The target was a DUF1573 domain-containing protein from a Saprospiraceae bacterium, possibly a single domain of the full protein. Its site was formed almost entirely by loops, and the binder was a nanobody (VHH) of 114 residues. All structures were computed, and every statement about binding is a prediction drawn from a modeled interface, with nothing measured.

Target sequence: MKNLGPVLTCTLIMPLFLAFTSPLPVHFDKAEHDFGIIAQGIPQKAVFILKNTSDQPLILKRVKGSCGCTATSHTQEPIVPGASTEIEATYNAKSIGSFTKTISVHTNLQDEPFVLTIKGTVKPAE

Starting nanobody: QVQLQESGGGLVQAGGSLRLSCAASGSISIKGFMGWYRQAPGKQREFVAISMKGITYLAGSVKGRFTISRDNAKNTVYLQMNSLEPEDTAVYYCNVIKGGEEYWGQGTQVTVSA

The two are predicted to dock like this:
Amino acid sequence: MKNLGPVLTCTLIMPLFLAFTSPLPVHFDKAEHDFGIIAQGIPQKAVFILKNTSDQPLILKRVKGSCGCTATSHTQEPIVPGASTEIEATYNAKSIGSFTKTISVHTNLQDEPFVLTIKGTVKPAE
Amino acid sequence: QVQLQESGGGLVQAGGSLRLSCAASGSISIKGFMGWYRQAPGKQREFVAISMKGITYLAGSVKGRFTISRDNAKNTVYLQMNSLEPEDTAVYYCNVIKGGEEYWGQGTQVTVSA
């Protein structure tokens, strides 16, 4: 009978592939606000809470609605790491029907704006 | 118009100290937010320190070694840098934030030799 050679135990060292993704520099409490059914001509306000999750001060350079039907309000003070601020969006509700509008949030933390959405349906006032 | 002039950079040995100054000129009220950023060669600009109304904030990498202060009468912000390390080598930029807009100086070189 042929001799069996020594059995080499090969320990398979599997590499741990860690997916490196950059953490998002901010956290919004929500990306979208649904007003539901609202009355024509009565302005509606949405509040978005924004946390600075980066390691540098956050500056809100510009907060702009996609149309003049949406007014916005934001702080001009820097938001230090770990602190939060509010972005207000007010929809004028003048046009009857369903709507979807965006708010662009331009910051110092990245070139691309962050995008928020408001939506709902405007019905005639009684 | 805001104009920023940094000074106080130079060559220093590791463990040494430097004090940077940034004078803001023009009609800047004391309501501005003044701070410091730095950029090492081939790296992104990084935050160092900011002086805000009644408080200061320092980046974690320099906390305990650097101190930011300001003289509102002179519209000047200072960065005291102690226990300098070769990793602190960078161009240091003064920054002012007024009305949500950022204003930058030309920078001052800090070089920390081993």
């Amino acid at each position: 009978m042929k001799n069996l050679g020594p059995v080499l135990t090969c320990t398979l060292i599997m590499p741990l592939f860690l997916a490196f993704t950059s953490p998002l520099p901010v956290h919004f409490d929500k990306a979208e606000h649904d007003f539901g059914i609202i009355a024509q001509g009565i302005p509606q306000k949405a509040v978005f809470i924004l946390k600075n999750t980066s390691d540098q001060p956050l500056i809100l350079k510009r907060v702009k609605g996609s149309c003049g039907c949406t007014a916005t309000s934001h702080t001009q003070e820097p938001i230090v790491p770990g602190a939060s601020t509010e972005i207000e969006a007010t929809y004028n509700a003048k046009s009857i029907g369903s709507f979807t509008k965006t708010i662009s949030v331009h910051t110092n933390l990245q070139d691309e704006p962050f995008v928020l959405t408001i939506k709902g349906t405007v019905k005639p006032a009684e | 118009q805001v104009q920023l002039q940094e000074s106080g950079g130079g060559l220093v040995q590791a463990g040494g100290s430097l004090r940077l100054s940034c004078a803001a000129s023009g009609s800047i009220s004391i309501k501005g937010f003044m701070g410091w950023y730095r950029q090492a060669p081939g790296k992104q600009r990084e935050f160092v320190a900011i002086s805000m109304k009644g408080i200061t904030y320092l980046a974690g990498s320099v906390k305990g070694r650097f101190t930011i202060s300001r003289d509102n009468a002179k519209n000047t912000v200072y960065l005291q840098m102690n226990s300098l390390e070769p990793e602190d080598t960078a161009v240091y930029y003064c920054n002012v934030i007024k009305g949500g807009e950022e204003y930058w100086g030309q920078g001052t070189q800090v070089t920390v030799s081993a």

Numbering runs sequentially along each chain and follows no antibody scheme. The target's site comprised loop residues Asp55, Gln56, Pro57, Ile59, Leu60, Gln76, Glu77, Pro78, Val80, Pro81 and Asn108, together with Lys61 on a strand. The nanobody met it with its three complementarity-determining regions (CDRs) and with framework Phe47, which lay against the target's Gln56 and Pro57.

Each candidate was made from, and compared with, the best design so far, called the reference. Its mutations were discarded unless it became the new reference. All mutations were in the nanobody.

## Candidate 1: Met52

M52W, in CDR2, lowered predicted affinity. Methionine had rested on the target's Val80. Tryptophan instead packed against Gln76, Glu77 and Pro78 and formed a hydrogen bond to the Gln76 backbone, and the nanobody shifted on the site. Its Phe33, Tyr57 and Ile97 gained contacts with the target's Ile59, Pro78 and Lys61, respectively. However, Ile50 left Pro78, Tyr57 left Pro81, and the salt bridge from Lys53 to Glu77 broke. The rigid indole probably fitted less easily than flexible methionine, at a cost the new contacts did not repay.

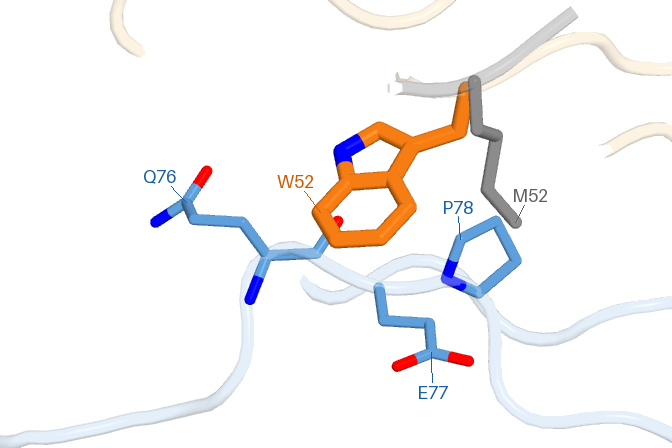
M52W near the target's Gln76, Glu77 and Pro78, with the old binder laid onto the new pose (old side chain gray, new one orange, target residues blue). Only one of the repeated predictions is pictured each time, with dashes for its possible hydrogen bonds; the description keeps to bonds found in a majority of the models.

## Candidate 2: Lys53

With K53R, also in CDR2, computed binding went down sharply. Lysine had formed a salt bridge with the target's Glu77. Arginine keeps the positive charge but carries it on a broader, planar group. The candidate could not be placed reliably on the target, so the cause was unclear, but charge alone was evidently insufficient.

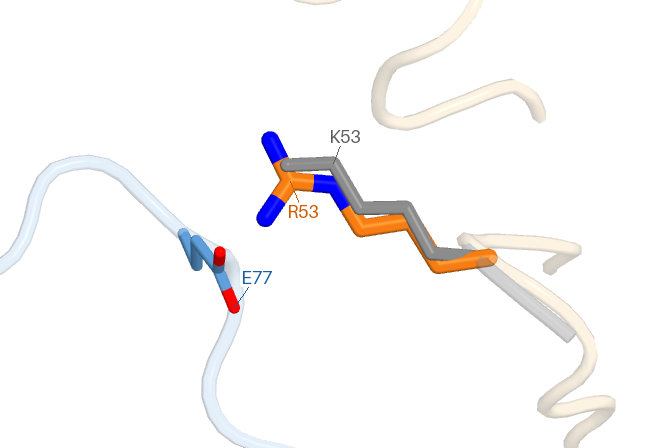
K53R laid onto the reference pose beside the target's Glu77.

## Candidate 3: Ile97 and Gly99

The CDR3 pair I97V/G99P was predicted to be very harmful. Ile97 had packed against the target's Ile59 and Pro78, while Gly99 only grazed Gln76. No dependable model of the complex emerged. Valine shortens the side chain, and proline restricts a backbone that glycine leaves free, but their effects could not be separated here.

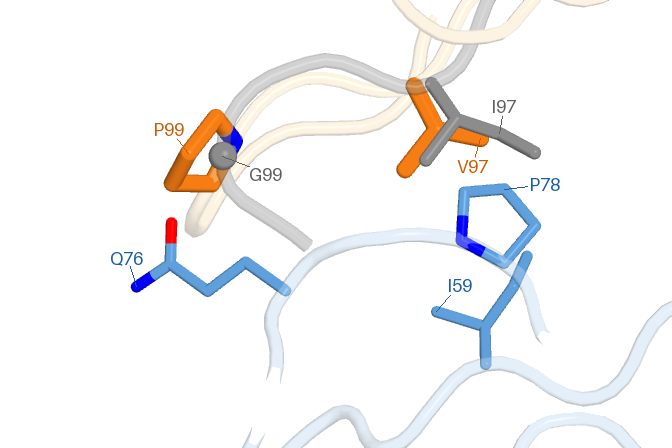
I97V/G99P laid onto the reference pose, with the target's Ile59, Gln76 and Pro78.

## Candidate 4: Gly100

Predicted affinity fell steeply with G100N. This CDR3 glycine had sat at the very edge of contact with the target's Ile59, Lys61 and Gln76, and the mutant found no convincing position on the site. There may have been little room for a side chain, or the loop may have needed glycine's flexibility.

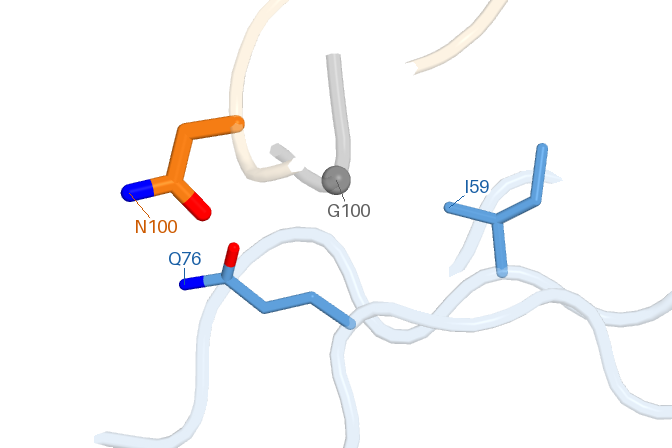
G100N laid onto the reference pose near the target's Ile59 and Gln76.

## Candidate 5: Lys53

K53Q was predicted to destabilize the complex severely. Glutamine can form hydrogen bonds but lacks the charge that lysine had paired with the target's Glu77. The binding geometry became uncertain, as it had with arginine. Since arginine kept the charge and also fared badly, neutralization could not explain both results.

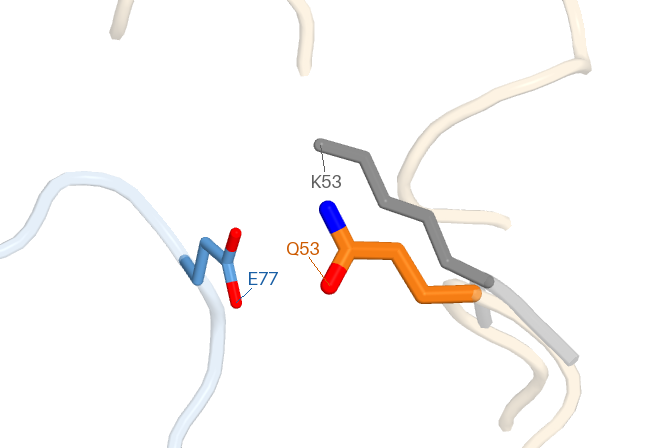
K53Q laid onto the reference pose next to the target's Glu77.

## Candidate 6: Tyr57

Y57R, in CDR2, sent computed binding far down. The tyrosine had lain against the target's Val80 and Pro81, and the mutant gave no trustworthy complex. An aromatic ring offers valine and proline a broad, flat surface, which a flexible, charged arginine would probably replace poorly.

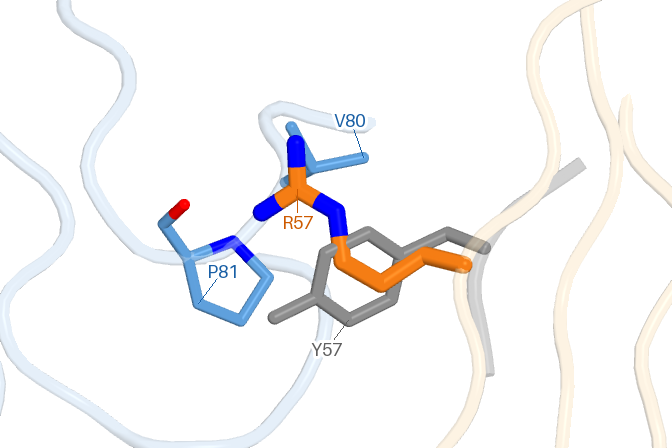
Y57R laid onto the reference pose by the target's Val80 and Pro81.

## Candidate 7: Met52 and Gly100

A large fall in predicted affinity followed M52L/G100Y. Leucine put a branched side chain where methionine had touched the target's Val80, and tyrosine added a ring where glycine had skimmed Ile59, Lys61 and Gln76. The candidate's placement was unresolved. Other mutations at both positions had been unfavorable, so either could have been responsible.

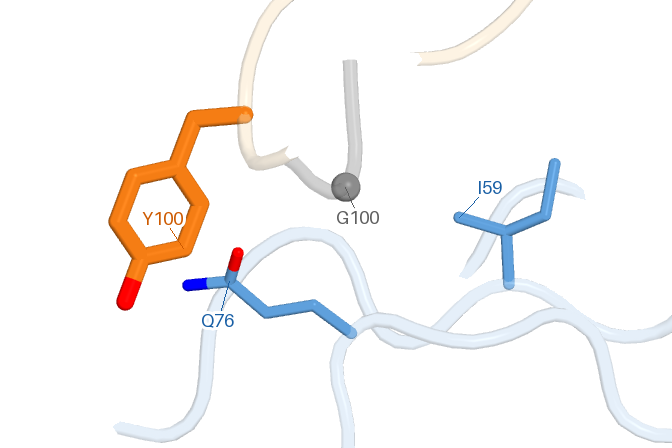
G100Y laid onto the reference pose, with the target's Ile59 and Gln76.

## Candidate 8: Phe33

F33D, in CDR1, was predicted to be strongly harmful. Phenylalanine had packed against the target's Glu77 and Pro78. Aspartate removed the ring and would have brought a negative charge near Glu77. Lost packing and repulsion were both plausible, although no reliable structure was available to distinguish them.

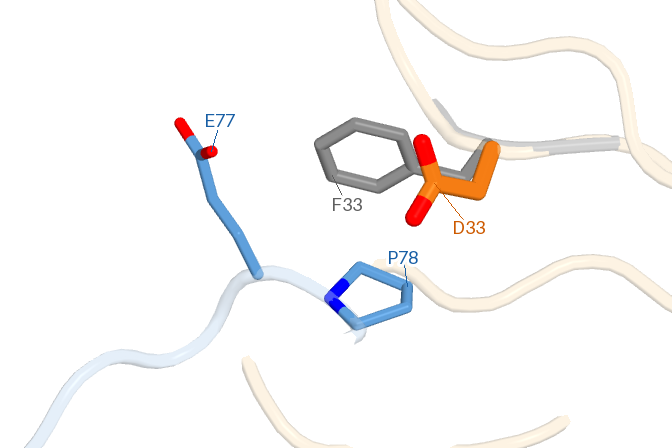
F33D laid onto the reference pose beside the target's Glu77 and Pro78.

## Candidate 9: Glu102

E102Q, in CDR3, raised predicted affinity, and this candidate became the reference. Both glutamate and glutamine packed against the target's Ile59. A neutral amide of nearly the same shape is probably easier to hold against a hydrophobic side chain, because a carboxylate pays more for giving up water. The gain came even though the salt bridge between the nanobody's Lys53 and the target's Glu77 disappeared. That bridge was therefore dispensable in the model, and the sensitivity of position 53 remained unexplained.

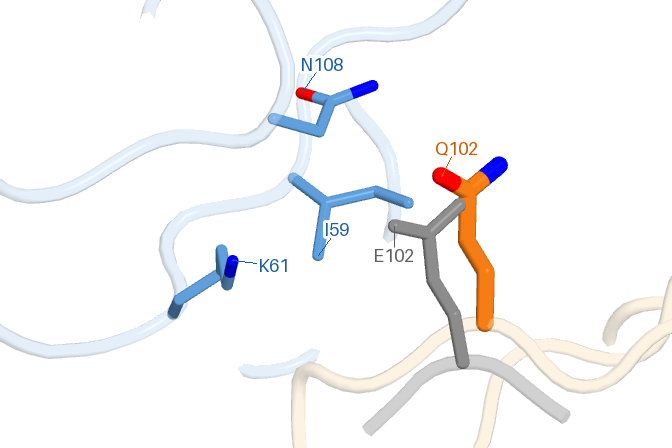
E102Q with the target's Ile59, Lys61 and Asn108.

## Candidate 10: Ile97 and Gly99

Computed binding dropped a long way with I97P/G99S, and no credible complex was obtained. Proline replaced the isoleucine that had contacted the target's Ile59 and Pro78, while serine replaced the glycine lightly touching Gln76. Both substitutions restrict the backbone and might have reshaped CDR3, but neither was tested alone.

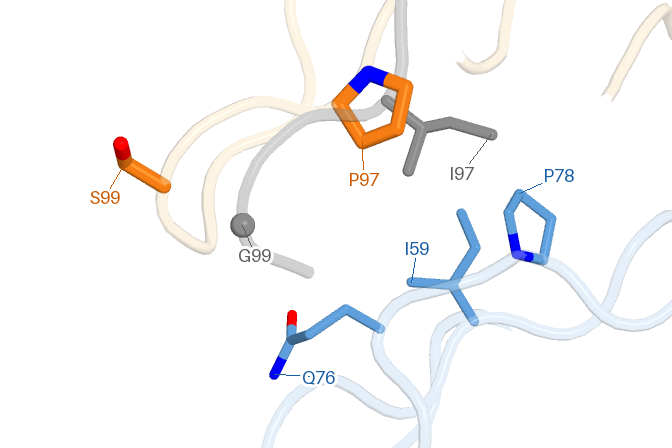
I97P/G99S laid onto the reference pose near the target's Ile59, Gln76 and Pro78.

## Candidate 11: Ile50

The CDR2 mutation I50V was predicted to destabilize the complex greatly. Isoleucine had reached both Pro57 and Pro78 of the target, and with valine the nanobody's position became doubtful. Valine is just one carbon smaller, which suggested that the full length of isoleucine was needed to meet both prolines.

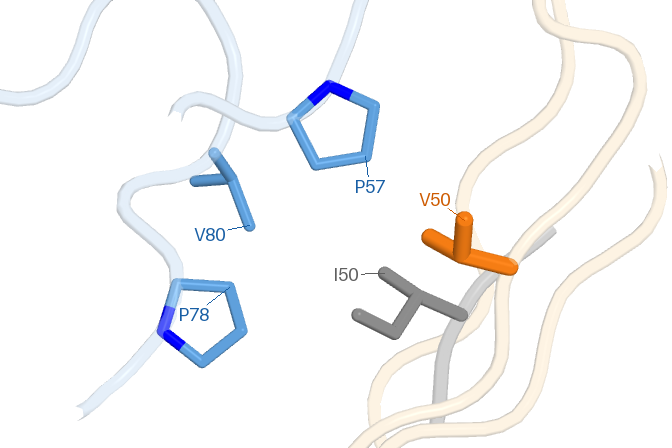
I50V with the target's Pro57, Pro78 and Val80.

## Candidate 12: Phe33 and Tyr57

F33W/Y57L cut predicted affinity drastically. It enlarged the ring that had faced the target's Glu77 and Pro78 and removed the ring that had covered Val80 and Pro81. Both new residues were hydrophobic, yet no reliable binding arrangement resulted. Shape probably mattered at one or both positions.

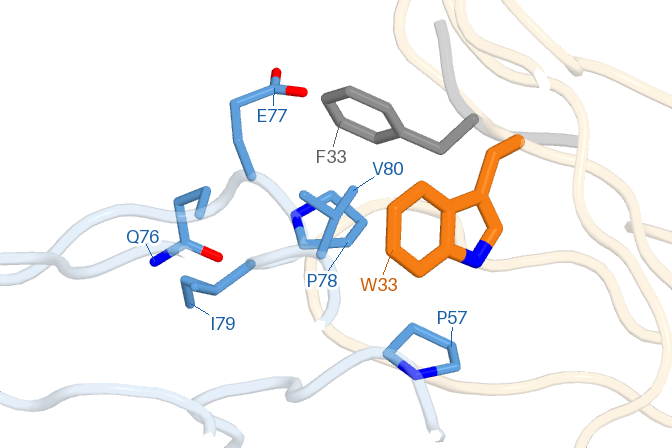
F33W among target residues including Pro57, Glu77 and Pro78.

## Candidate 13: Ile55 and Ile97

With I55R/I97V, computed binding went up, and both mutations joined E102Q in the new reference. The nanobody's Ile55, in CDR2, had made no consistent contact with the target. Arginine there formed a salt bridge with Glu77, giving that acid the partner it had lacked since candidate 9. Val97 kept the packing against Ile59 and Pro78 that isoleucine had provided. The new bridge was a plausible source of the gain, but the two mutations were not isolated. The tolerance of valine here also cast suspicion on G99P in candidate 3, although the background differed.

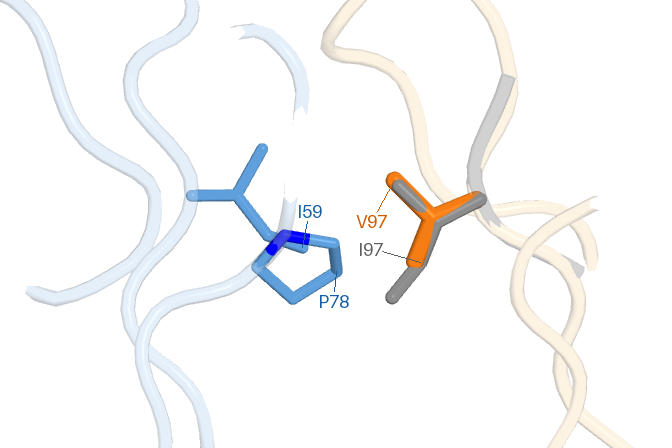
I97V with the target's Ile59 and Pro78.

## Candidate 14: Met52

M52W, made on the new reference, was predicted to be very harmful. Methionine now contacted both Pro78 and Val80 of the target, whereas tryptophan kept only Val80. Glu77 also changed partners, losing the nanobody's Arg55 and regaining Lys53. As in candidate 1, the bulky ring appeared to disturb the neighboring CDR2 contacts, and a substitute salt bridge did not compensate.

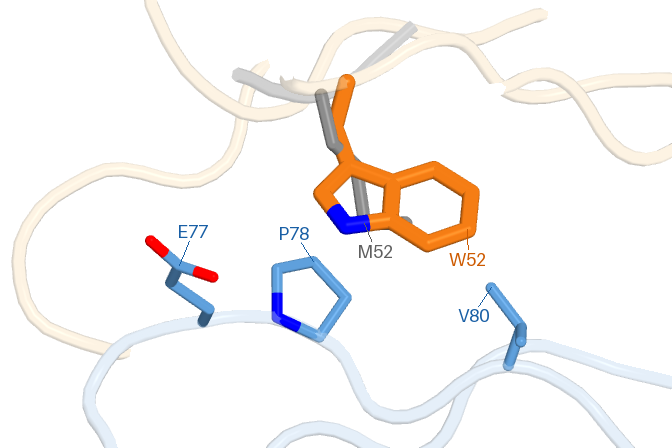
M52W with the target's Glu77, Pro78 and Val80.

## Candidate 15: Phe33 and Met52

Predicted affinity plunged with F33Y/M52W. Both original residues had touched the target's Pro78, with Phe33 also meeting Glu77 and Met52 also meeting Val80. Enlarging the two together left no well-defined complex. M52W alone had already caused a large loss, so this result said little about the added hydroxyl at position 33.

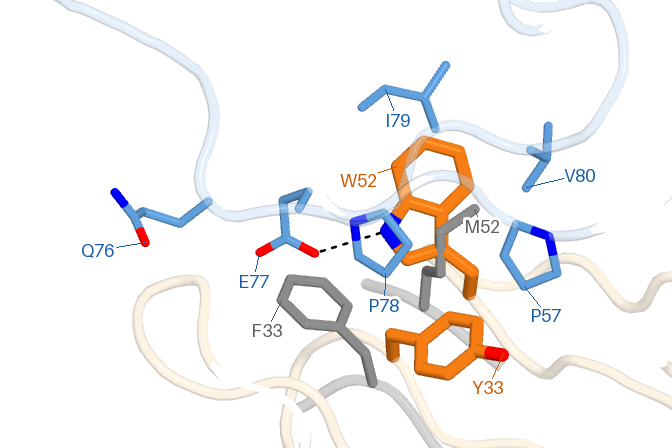
F33Y/M52W near target residues including Glu77, Pro78 and Val80.

## Candidate 16: Gly100 and Gln102

G100L/Q102E was predicted to destabilize the complex heavily, and the nanobody could not be positioned with any certainty. Leucine added bulk where glycine had brushed the target's Ile59, Leu60, Lys61 and Gln76. Glutamate restored the charge beside Ile59, reversing the mutation of candidate 9. Both changes could have contributed.

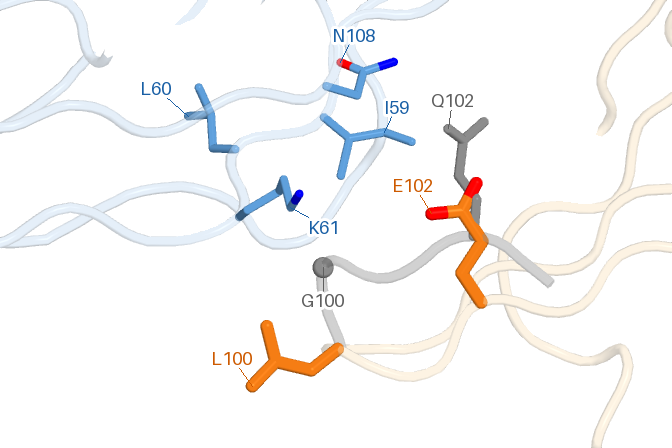
G100L/Q102E laid onto the reference pose, with the target's Ile59, Leu60, Lys61 and Asn108.

## Candidate 17: Gln102

Computed binding went down with Q102F. Phenylalanine kept glutamine's contact with the target's Ile59 and extended to Lys61 and Asn108. Elsewhere, however, the nanobody's Arg55 lost its salt bridge to Glu77, and Val97 parted from Pro78. The larger residue seemed to gain contact at the edge of the site at the expense of its center.

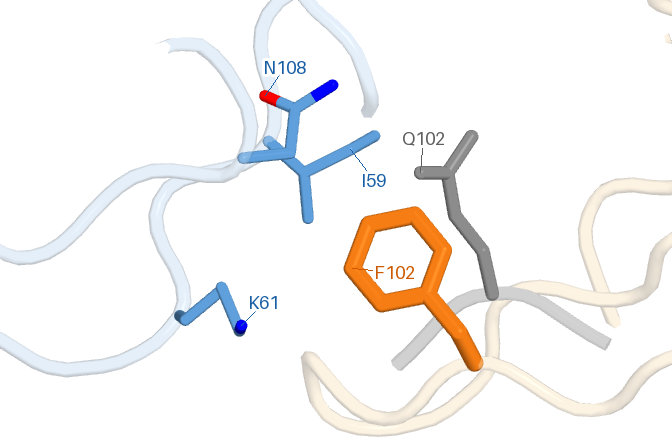
Q102F with the target's Ile59, Lys61 and Asn108.

## Candidate 18: Phe33 and Gly100

F33Y/G100L reduced predicted affinity. Tyr33 packed against the target's Pro57 and Pro78, where phenylalanine had met Glu77 and Pro78, and Leu100 turned glycine's faint contacts into packing against Ile59 and Lys61. The nanobody also moved. In its framework, Tyr37 reached the target's Gln56 and Pro81, and Arg45 reached the target's Asp55. Meanwhile Phe47 lost Gln56 and Pro57, and Ile50 lost Pro78. The new contacts apparently did not make up for those displaced, though neither mutation could be singled out.

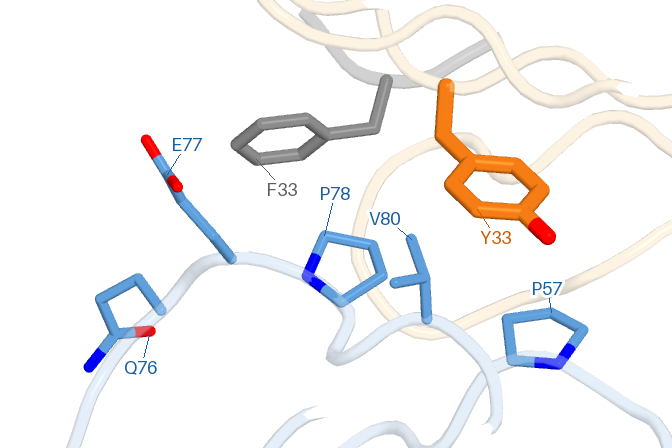
F33Y with target residues including Pro57, Glu77 and Pro78.

## The resulting design

The best design was candidate 13, which carried I55R/I97V/E102Q. Its predicted affinity was far above that of the starting nanobody, although the modeled interface was only moderately confident.

Final nanobody: QVQLQESGGGLVQAGGSLRLSCAASGSISIKGFMGWYRQAPGKQREFVAISMKGRTYLAGSVKGRFTISRDNAKNTVYLQMNSLEPEDTAVYYCNVVKGGEQYWGQGTQVTVSA

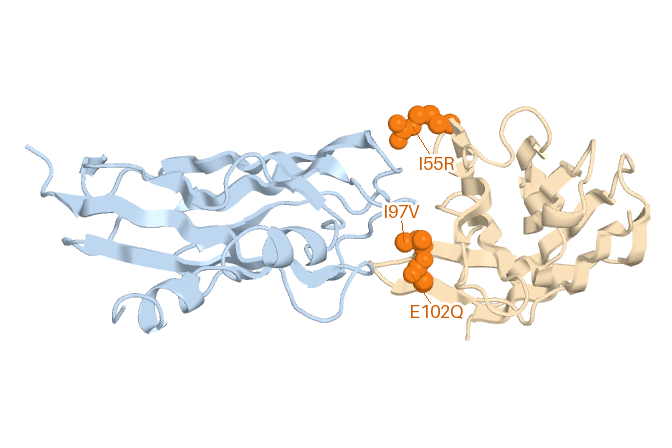
The whole final complex, with the target pale blue, the binder pale orange and the side chains changed by I55R/I97V/E102Q as orange spheres.

## What the predictions favored

The predictions favored close hydrophobic packing around the target's Pro78, supplied by the nanobody's Phe33, Ile50, Met52 and Val97. They preferred an unsubstituted phenyl ring at position 33, the full reach of isoleucine at 50 and flexible methionine at 52, while either valine or isoleucine served at 97. On the flanks, Tyr57 covered the target's Val80 and Pro81, and Phe47, which was never varied, covered Gln56 and Pro57.

Among polar residues, the best model paired the nanobody's Arg55 with the target's Glu77 and placed a neutral, moderately sized Gln102 against Ile59. Lys53 was best left alone, even without its salt bridge.

The predictions argued against charge at positions 33 and 57, an acid or a bulky ring at 102, and tryptophan at 52. Every candidate that replaced Gly99 or Gly100 also fared worse, although only G100N was tested singly. Larger side chains that added contacts while dislodging the existing ones were consistently predicted to bind less well.